Engineer: The target is a secoisolariciresinol dehydrogenase-like protein from Pentapetalae, possibly only one domain of it. The binder is a 92-residue minibinder.
Target sequence: MAATAQVLTSITRRLEGKVALITGAASGIEECTAKLFSQNGAKVVIADVQDELGLSVVEAIGPINSTYVHYDVTNEDDVKNAVDKTISI
Starting binder sequence: GANLPPLPLPPGESRNRLIDDARHAEMIVELFEEHNDPEFEKAYEKMVDANADFIEEWRKVPEEERFELFKEFRAEMRDIMKEMREVAEAAQ

Co-folded model of the target and the binder:
């Protein structure tokens, strides 16, 4: 049972080498998705307006495999910055 | 989906949805830990593909088209996540 949880964090790695931009990822199903992606080997960009919650998600995933960007969906510069970050990692 | 307001929703309207979203997130973790739901696997593969396709297209399109491309990407991701919520509800 405990081995199953460890296996989930390392065994599939089917997203190794992939990078994902996940908006709204400071909470809810988007946060869960970010954690699942990182557990499968992806690096994730957490894009949200809720800075404290988004940074908590980065701390949970780890800063090697995730980063947080402040992102307001109506701000085209925020959108560009979020996508540029996704490309760079 | 596609018509979501640009500003964060006020807490009052979202309160029951926030509870439902937290419950759905817990169910999705449980489904992921079981590794046995092929519809769930298909949904997250769609999200991986949507991300890869979006980045490729972002690089190709003129800058003035990028915001519209991003909105299409957001809508696609929201639709896939709605599908994941439906899978999680059906598993109850």
How does the starting design sit?

Analyst: In the model, three binder helices lie across the target. On helix 1, the binder's Ile28 rests against target Ile29 and Cys32, and Phe32 against Leu36 and Asn40. Helix 2 supplies many of the contacts: Glu41 and Glu45 form salt bridges with target Arg14, Tyr44 and Met47 meet Phe37, Val48 touches Leu15 and Phe37, Asn51 hydrogen-bonds to the backbone of Leu21, and Trp58 covers Val79, Lys80 and Val83. On helix 3, Phe67 and Phe70 share Val79, while Met81 lies against Ile29, Glu30 and Thr33. These structures, and the direction of every binding change we discuss, are computed and have not been checked by measurement, so whether any design really binds is unknown.

Engineer: The first candidate carries Gly1→Ser, in the loop at the start of the binder. What happens?

Analyst: It is expected to make little difference, so the incumbent remains the starting design. Neither Gly1 nor Ser1 makes a lasting contact with the target. A small polar side chain out here probably has nothing to act on.

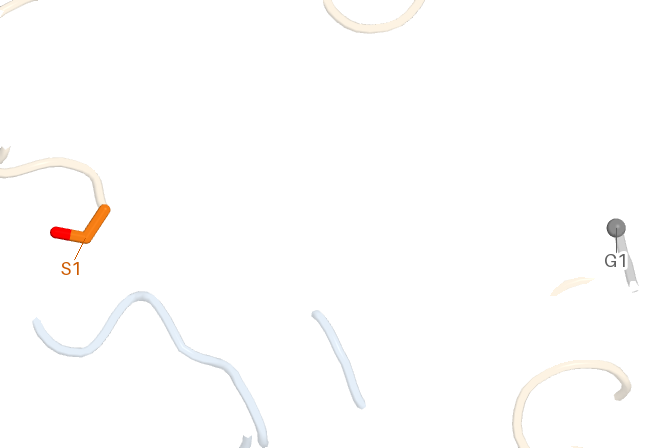
Gly1→Ser, with the old side chain in gray and the new one in orange; no target residue, which would be blue, is close enough to be drawn. Dashes in these pictures mark polar contacts in a single prediction; the text counts only contacts that most of the models share.

Engineer: Next, Ile55→Leu on helix 2.

Analyst: The model sees no real change, and the incumbent stays. Ile55 lies against target Ile87; Leu55 rests on Thr86 instead, while the binder's Arg59 picks up Ile87 and its Arg85 lets go of Ile29. Both side chains are greasy and similar in size, which may be why the exchange is neutral.

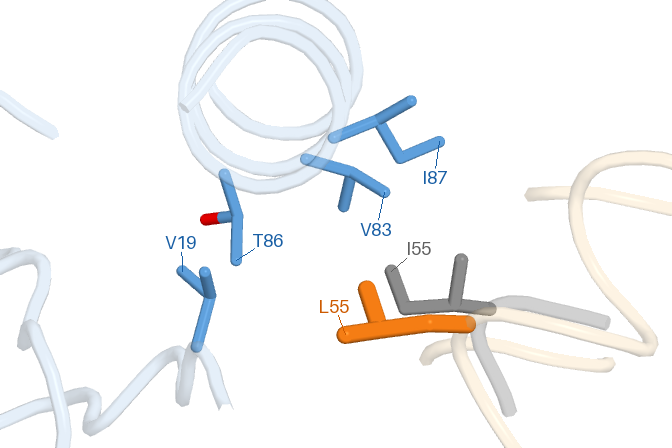
Ile55→Leu beside target residues Val19, Val83, Thr86 and Ile87.

Engineer: Asn51→Trp, also on helix 2?

Analyst: This is expected to hurt badly, and the substitution is dropped. Asn51 sits against target Ala20 and hydrogen-bonds to the backbone of Leu21. With Trp51, the model can no longer place the complex with confidence, so there are no new contacts to read. Trp is much larger than Asn, and its bulk is the likely problem.

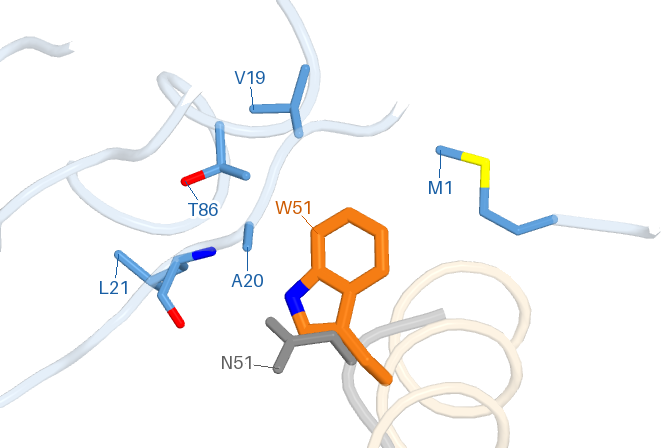
Asn51→Trp beside target residues Met1, Val19, Ala20, Leu21 and Thr86.

Engineer: Phe32→Val on helix 1?

Analyst: It comes out about level, and the incumbent is kept. Phe32 covers target Leu36 and Asn40, whereas the shorter Val32 only grazes Leu36. Arg85 of the binder also loses Ile29. The contacts shrink without a predicted penalty, which suggests that Phe32 contributes little.

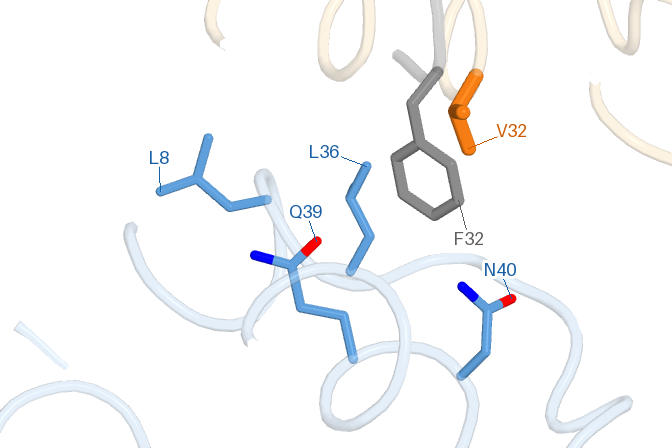
Phe32→Val beside target residues Leu8, Leu36, Gln39 and Asn40.

Engineer: Arg59→Gln, toward the end of helix 2?

Analyst: By the model, binding is neither more nor less likely, and the incumbent holds. Arg59 has only a marginal touch on target Ile87; Gln59 settles against it more fully. Gln is still polar but uncharged, so the positive charge does not appear to be needed here.

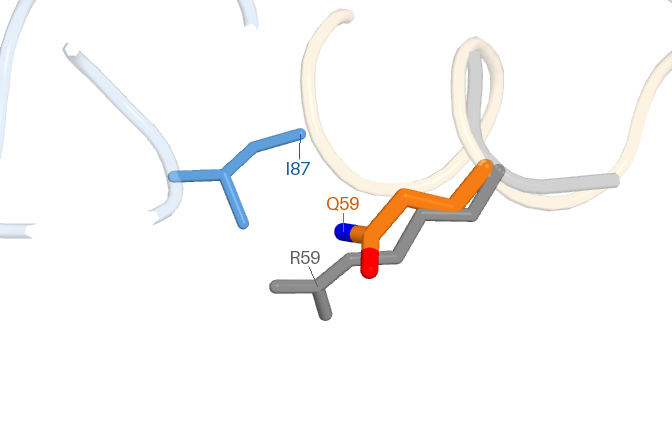
Arg59→Gln beside target residue Ile87.

Engineer: Met81→Arg on helix 3?

Analyst: This candidate is less likely to bind, by the model, and is not carried forward. Met81 lies against target Ile29, Glu30 and Thr33. Arg81 gains a salt bridge with Glu30 but loses Thr33. Elsewhere, the binder's Arg59 gains Ile87, while Arg74 loses its hydrogen bond to Tyr71 and Arg85 loses Ile29. The new charge pair probably does not repay the loss of a greasy side chain and the contacts around it.

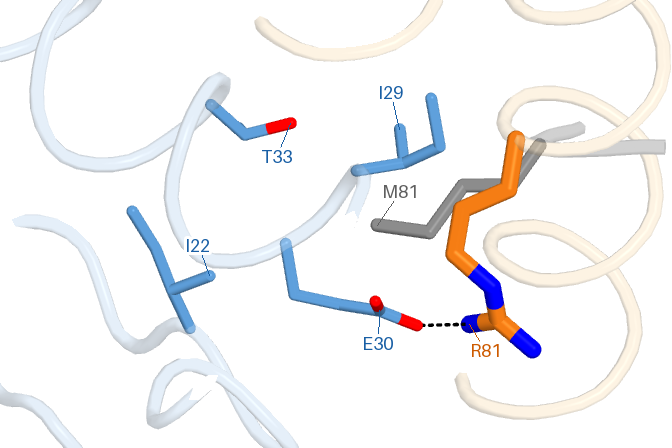
Met81→Arg beside target residues Ile22, Ile29, Glu30 and Thr33.

Engineer: Back to position 59, with Arg59→Tyr.

Analyst: A large loss is predicted, so the incumbent keeps Arg59. The slight touch on target Ile87 disappears and Tyr59 finds no lasting partner. Losing so small a contact does not explain so large a drop, and nothing else in the modelled interface accounts for it.

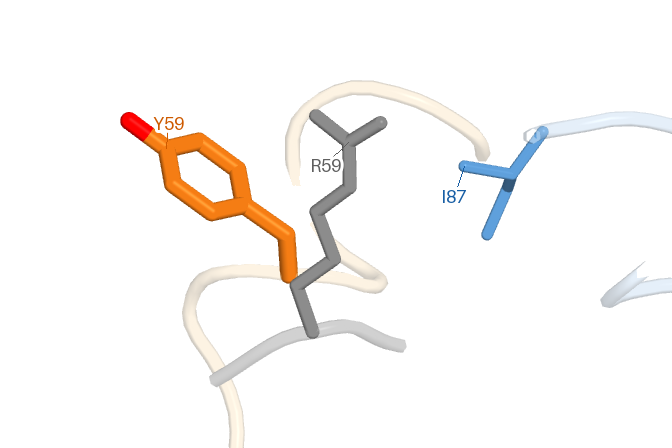
Arg59→Tyr beside target residue Ile87.

Engineer: Tyr44→Leu, in the middle of helix 2?

Analyst: This one is expected to help, and it becomes the new incumbent. Tyr44 rests on target Phe37; Leu44 keeps that contact and adds Leu36. An aliphatic side chain without a hydroxyl group plausibly suits this greasy pair better.

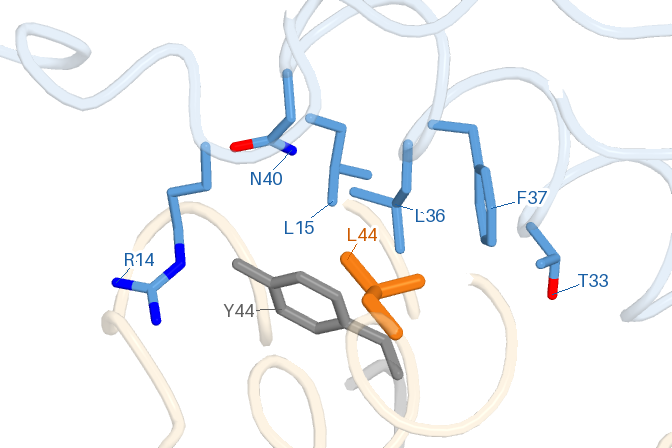
Tyr44→Leu beside target residues Arg14, Leu15, Thr33, Leu36, Phe37 and Asn40.

Engineer: With Leu44 in place, try Glu26→Asp on helix 1.

Analyst: Little change is expected, and the Leu44 design remains the incumbent. Neither Glu26 nor Asp26 holds a steady contact with the target. Elsewhere in the binder, Met84 gains Ile29 and Phe73 loses Leu21. The charge is the same and only the length differs, so a neutral result is unsurprising.

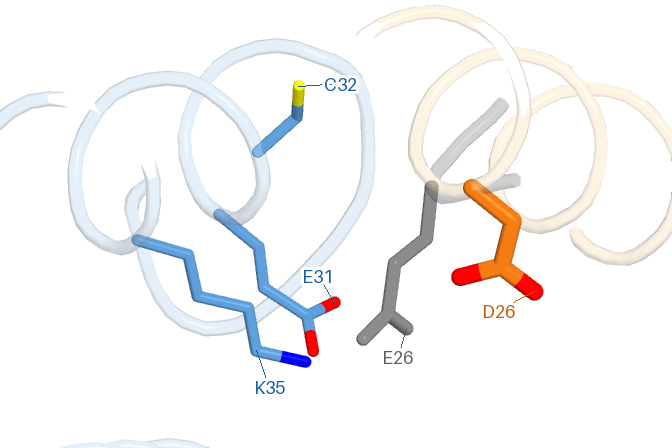
Glu26→Asp beside target residues Glu31, Cys32 and Lys35.

Engineer: Glu41→Gln, near the start of helix 2?

Analyst: The prediction is roughly even, and Glu41 stays in the incumbent. Glu41 forms a salt bridge with target Arg14; Gln41 swaps it for a hydrogen bond and lies against the same residue. A neutral polar side chain seems able to serve Arg14 here about as well as a charged one.

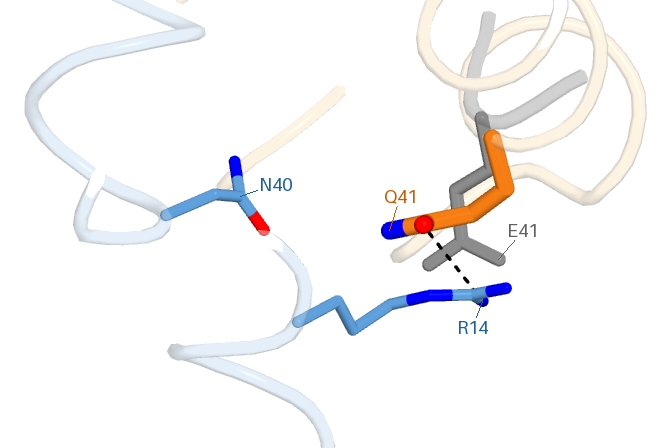
Glu41→Gln beside target residues Arg14 and Asn40.

Engineer: Met81→Pro on helix 3?

Analyst: It is expected to hurt severely, and it is rejected. Met81 covers target Ile29, Glu30 and Thr33, but Pro81 merely brushes Ile29 and Thr33, and the whole pose shifts. Proline fits poorly within a helix, so disruption of helix 3 is a likely cause.

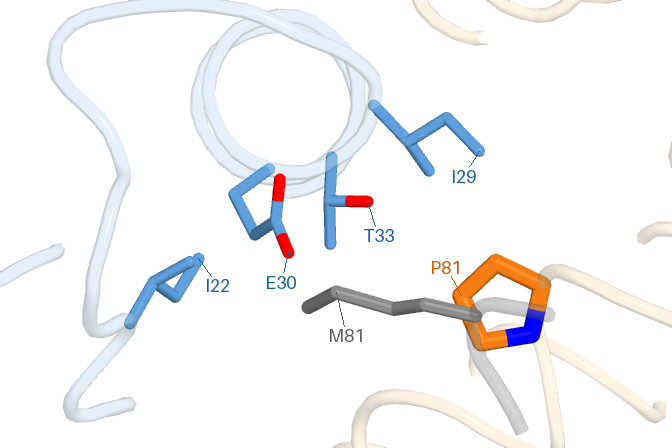
Met81→Pro beside target residues Ile22, Ile29, Glu30 and Thr33.

Engineer: Ile55→Gln, then. How does a polar side chain fare there?

Analyst: It ranks about equal, and the incumbent keeps Ile55. Gln55 still lies against target Ile87 and adds a hydrogen bond to the backbone of Val19. Around it, the binder's Trp58 gains a hydrogen bond to Asp84 and a contact with Ile87, Arg59 also reaches Ile87, and Phe73 loses Leu21. The added polar contacts may simply offset the loss of a greasy side chain.

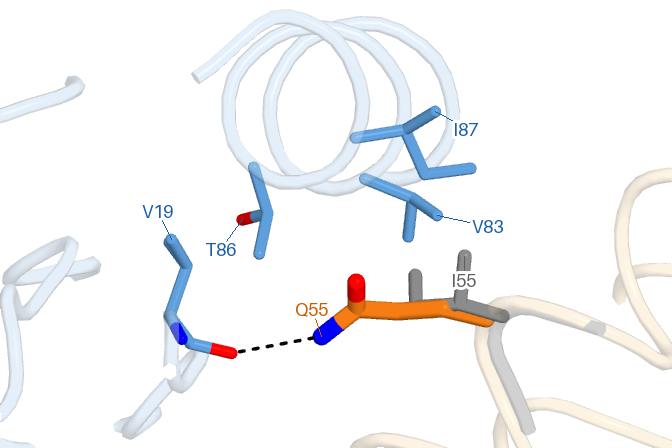
Ile55→Gln beside target residues Val19, Val83, Thr86 and Ile87.

Engineer: Trp58→Phe, further along helix 2?

Analyst: By the model it is less likely to bind, so Trp58 is retained. In the incumbent, Trp58 spans target Lys80 and Val83; Phe58 keeps only Val83, and the pose shifts. The binder's Val48 loses Leu15 and Ile55 loses Ile87, while Ala25 gains Cys32 and Phe32 gains Arg14, including a hydrogen bond from its backbone. Phe is aromatic too, but smaller, and probably cannot cover the same surface.

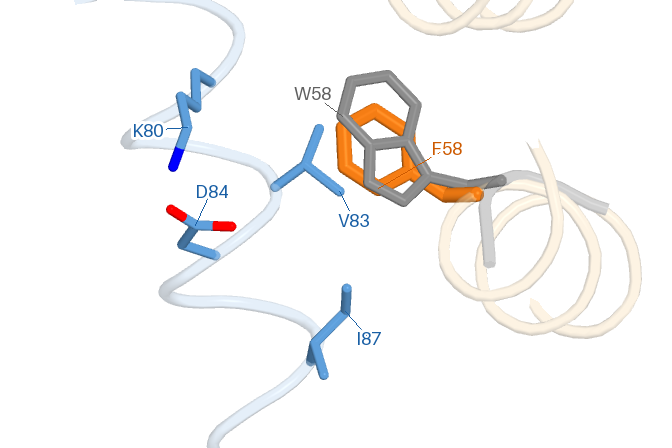
Trp58→Phe beside target residues Lys80, Val83, Asp84 and Ile87.

Engineer: Asn51→Phe, a different aromatic at position 51?

Analyst: A heavy loss is predicted, and Asn51 stays. Asn51 touches target Ala20 and hydrogen-bonds to the backbone of Leu21; with Phe51, the model again gives no placement it can trust. Phe cannot make a side-chain hydrogen bond of that kind, and it is bulkier than Asn, so either factor could be responsible.

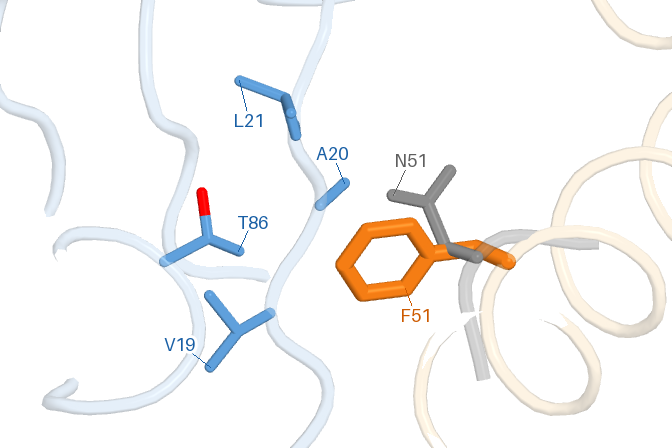
Asn51→Phe beside target residues Val19, Ala20, Leu21 and Thr86.

Engineer: Val48→Ala on helix 2?

Analyst: It is more likely to bind, by the model, and the incumbent now carries both Leu44 and Ala48. Val48 touches target Leu15, Lys18 and Phe37, while Ala48 keeps only Phe37. Fewer contacts do not explain a gain. A smaller side chain may relieve crowding, but that is a tentative inference.

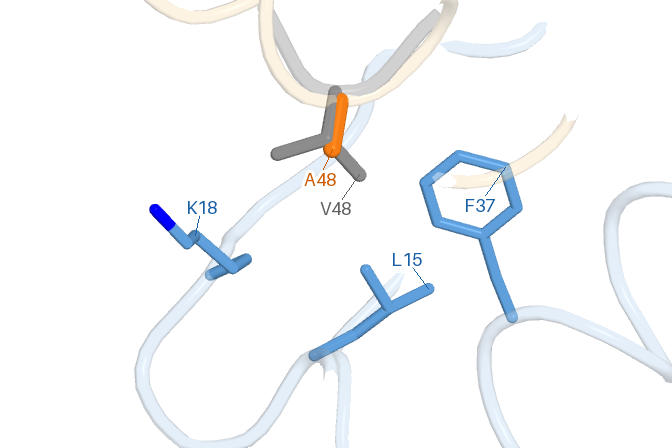
Val48→Ala beside target residues Leu15, Lys18 and Phe37.

Engineer: On that incumbent, Met81→Lys?

Analyst: This is expected to hurt, and Met81 remains. Lys81 holds target Ile29 and Glu30, forms a salt bridge with Glu30 and gives up Thr33. Elsewhere, the binder's His24, Phe40 and Ile55 gain Ile29, Leu36 and Thr86 respectively, but Leu44 loses Leu36 and Phe70 loses Thr23. As with Arg81, the charge pair does not seem to make up for the lost Met.

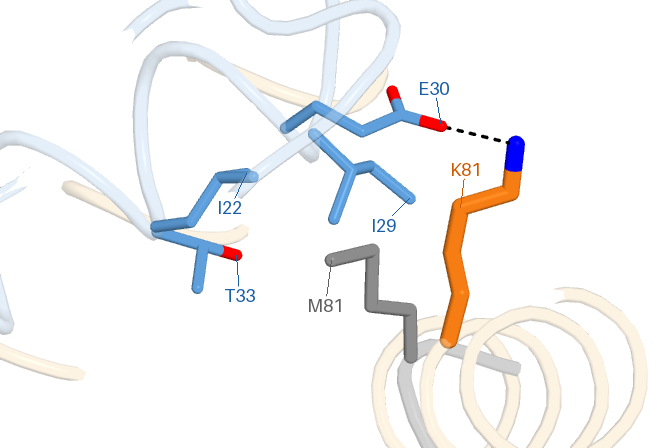
Met81→Lys beside target residues Ile22, Ile29, Glu30 and Thr33.

Engineer: Gly1→Ser, now on the incumbent with Leu44 and Ala48?

Analyst: No meaningful change is predicted, and Gly1 is kept. Neither residue holds a steady contact with the target, so the changed background gives Ser1 no evident role.

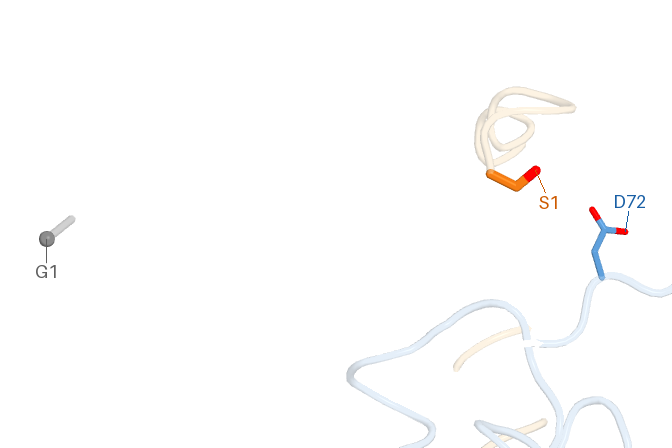
Gly1→Ser on the later incumbent, beside target residue Asp72.

Engineer: Arg85→Tyr on helix 3?

Analyst: It is predicted to be about neutral, and the incumbent stands. Arg85 and Tyr85 both lie against target Ile29, though the binder's Ile28 loses Cys32. Keeping the main contact may be enough to hold the balance.

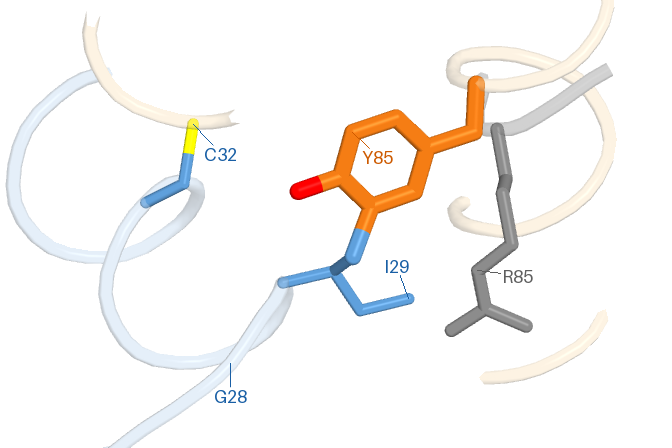
Arg85→Tyr beside target residues Gly28, Ile29 and Cys32.

Engineer: Which design is the overall best?

Analyst: The one carrying Tyr44→Leu and Val48→Ala, which is predicted to bind better than the start.
Final binder sequence: GANLPPLPLPPGESRNRLIDDARHAEMIVELFEEHNDPEFEKALEKMADANADFIEEWRKVPEEERFELFKEFRAEMRDIMKEMREVAEAAQ

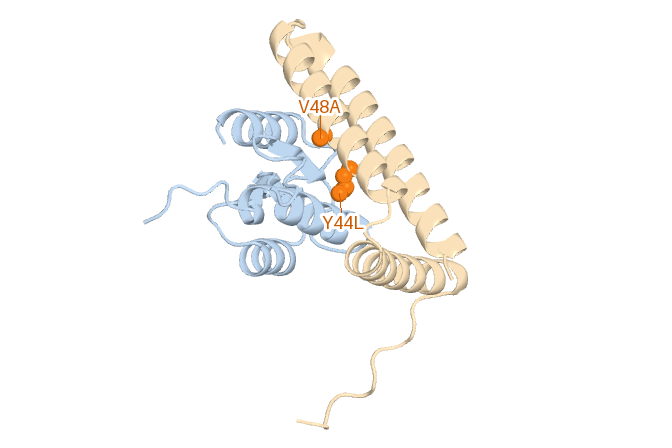
The whole final complex, with the target in pale blue, the binder in pale orange and the side chains that differ from the start as orange spheres.

Engineer: So what does this target want from a binder?

Analyst: The predictions favor a largely greasy interface with a few well-placed polar contacts. At position 44, facing target Leu36 and Phe37, they prefer Leu to Tyr. At 48, beside Phe37, they prefer small Ala to Val, though the contacts do not show why. Position 81, over Ile29, Glu30 and Thr33, wants Met: Arg and Lys both lose despite pairing with Glu30, and Pro does far worse. Position 58 wants the full breadth of Trp over Lys80 and Val83.

Asn51 should stay, since both large aromatics tried there are predicted to fail badly; smaller substitutes are untested. Near Arg14, position 41 accepts either Glu or Gln. Positions 55, 32 and 85 tolerate the changes tried, so they offer freedom rather than clear gains. Position 59 accepts Gln but not Tyr, for reasons the contacts leave open. What to avoid, then, is a bulky aromatic at 51, proline at 81, and giving up Met81's greasy contacts for a single new salt bridge.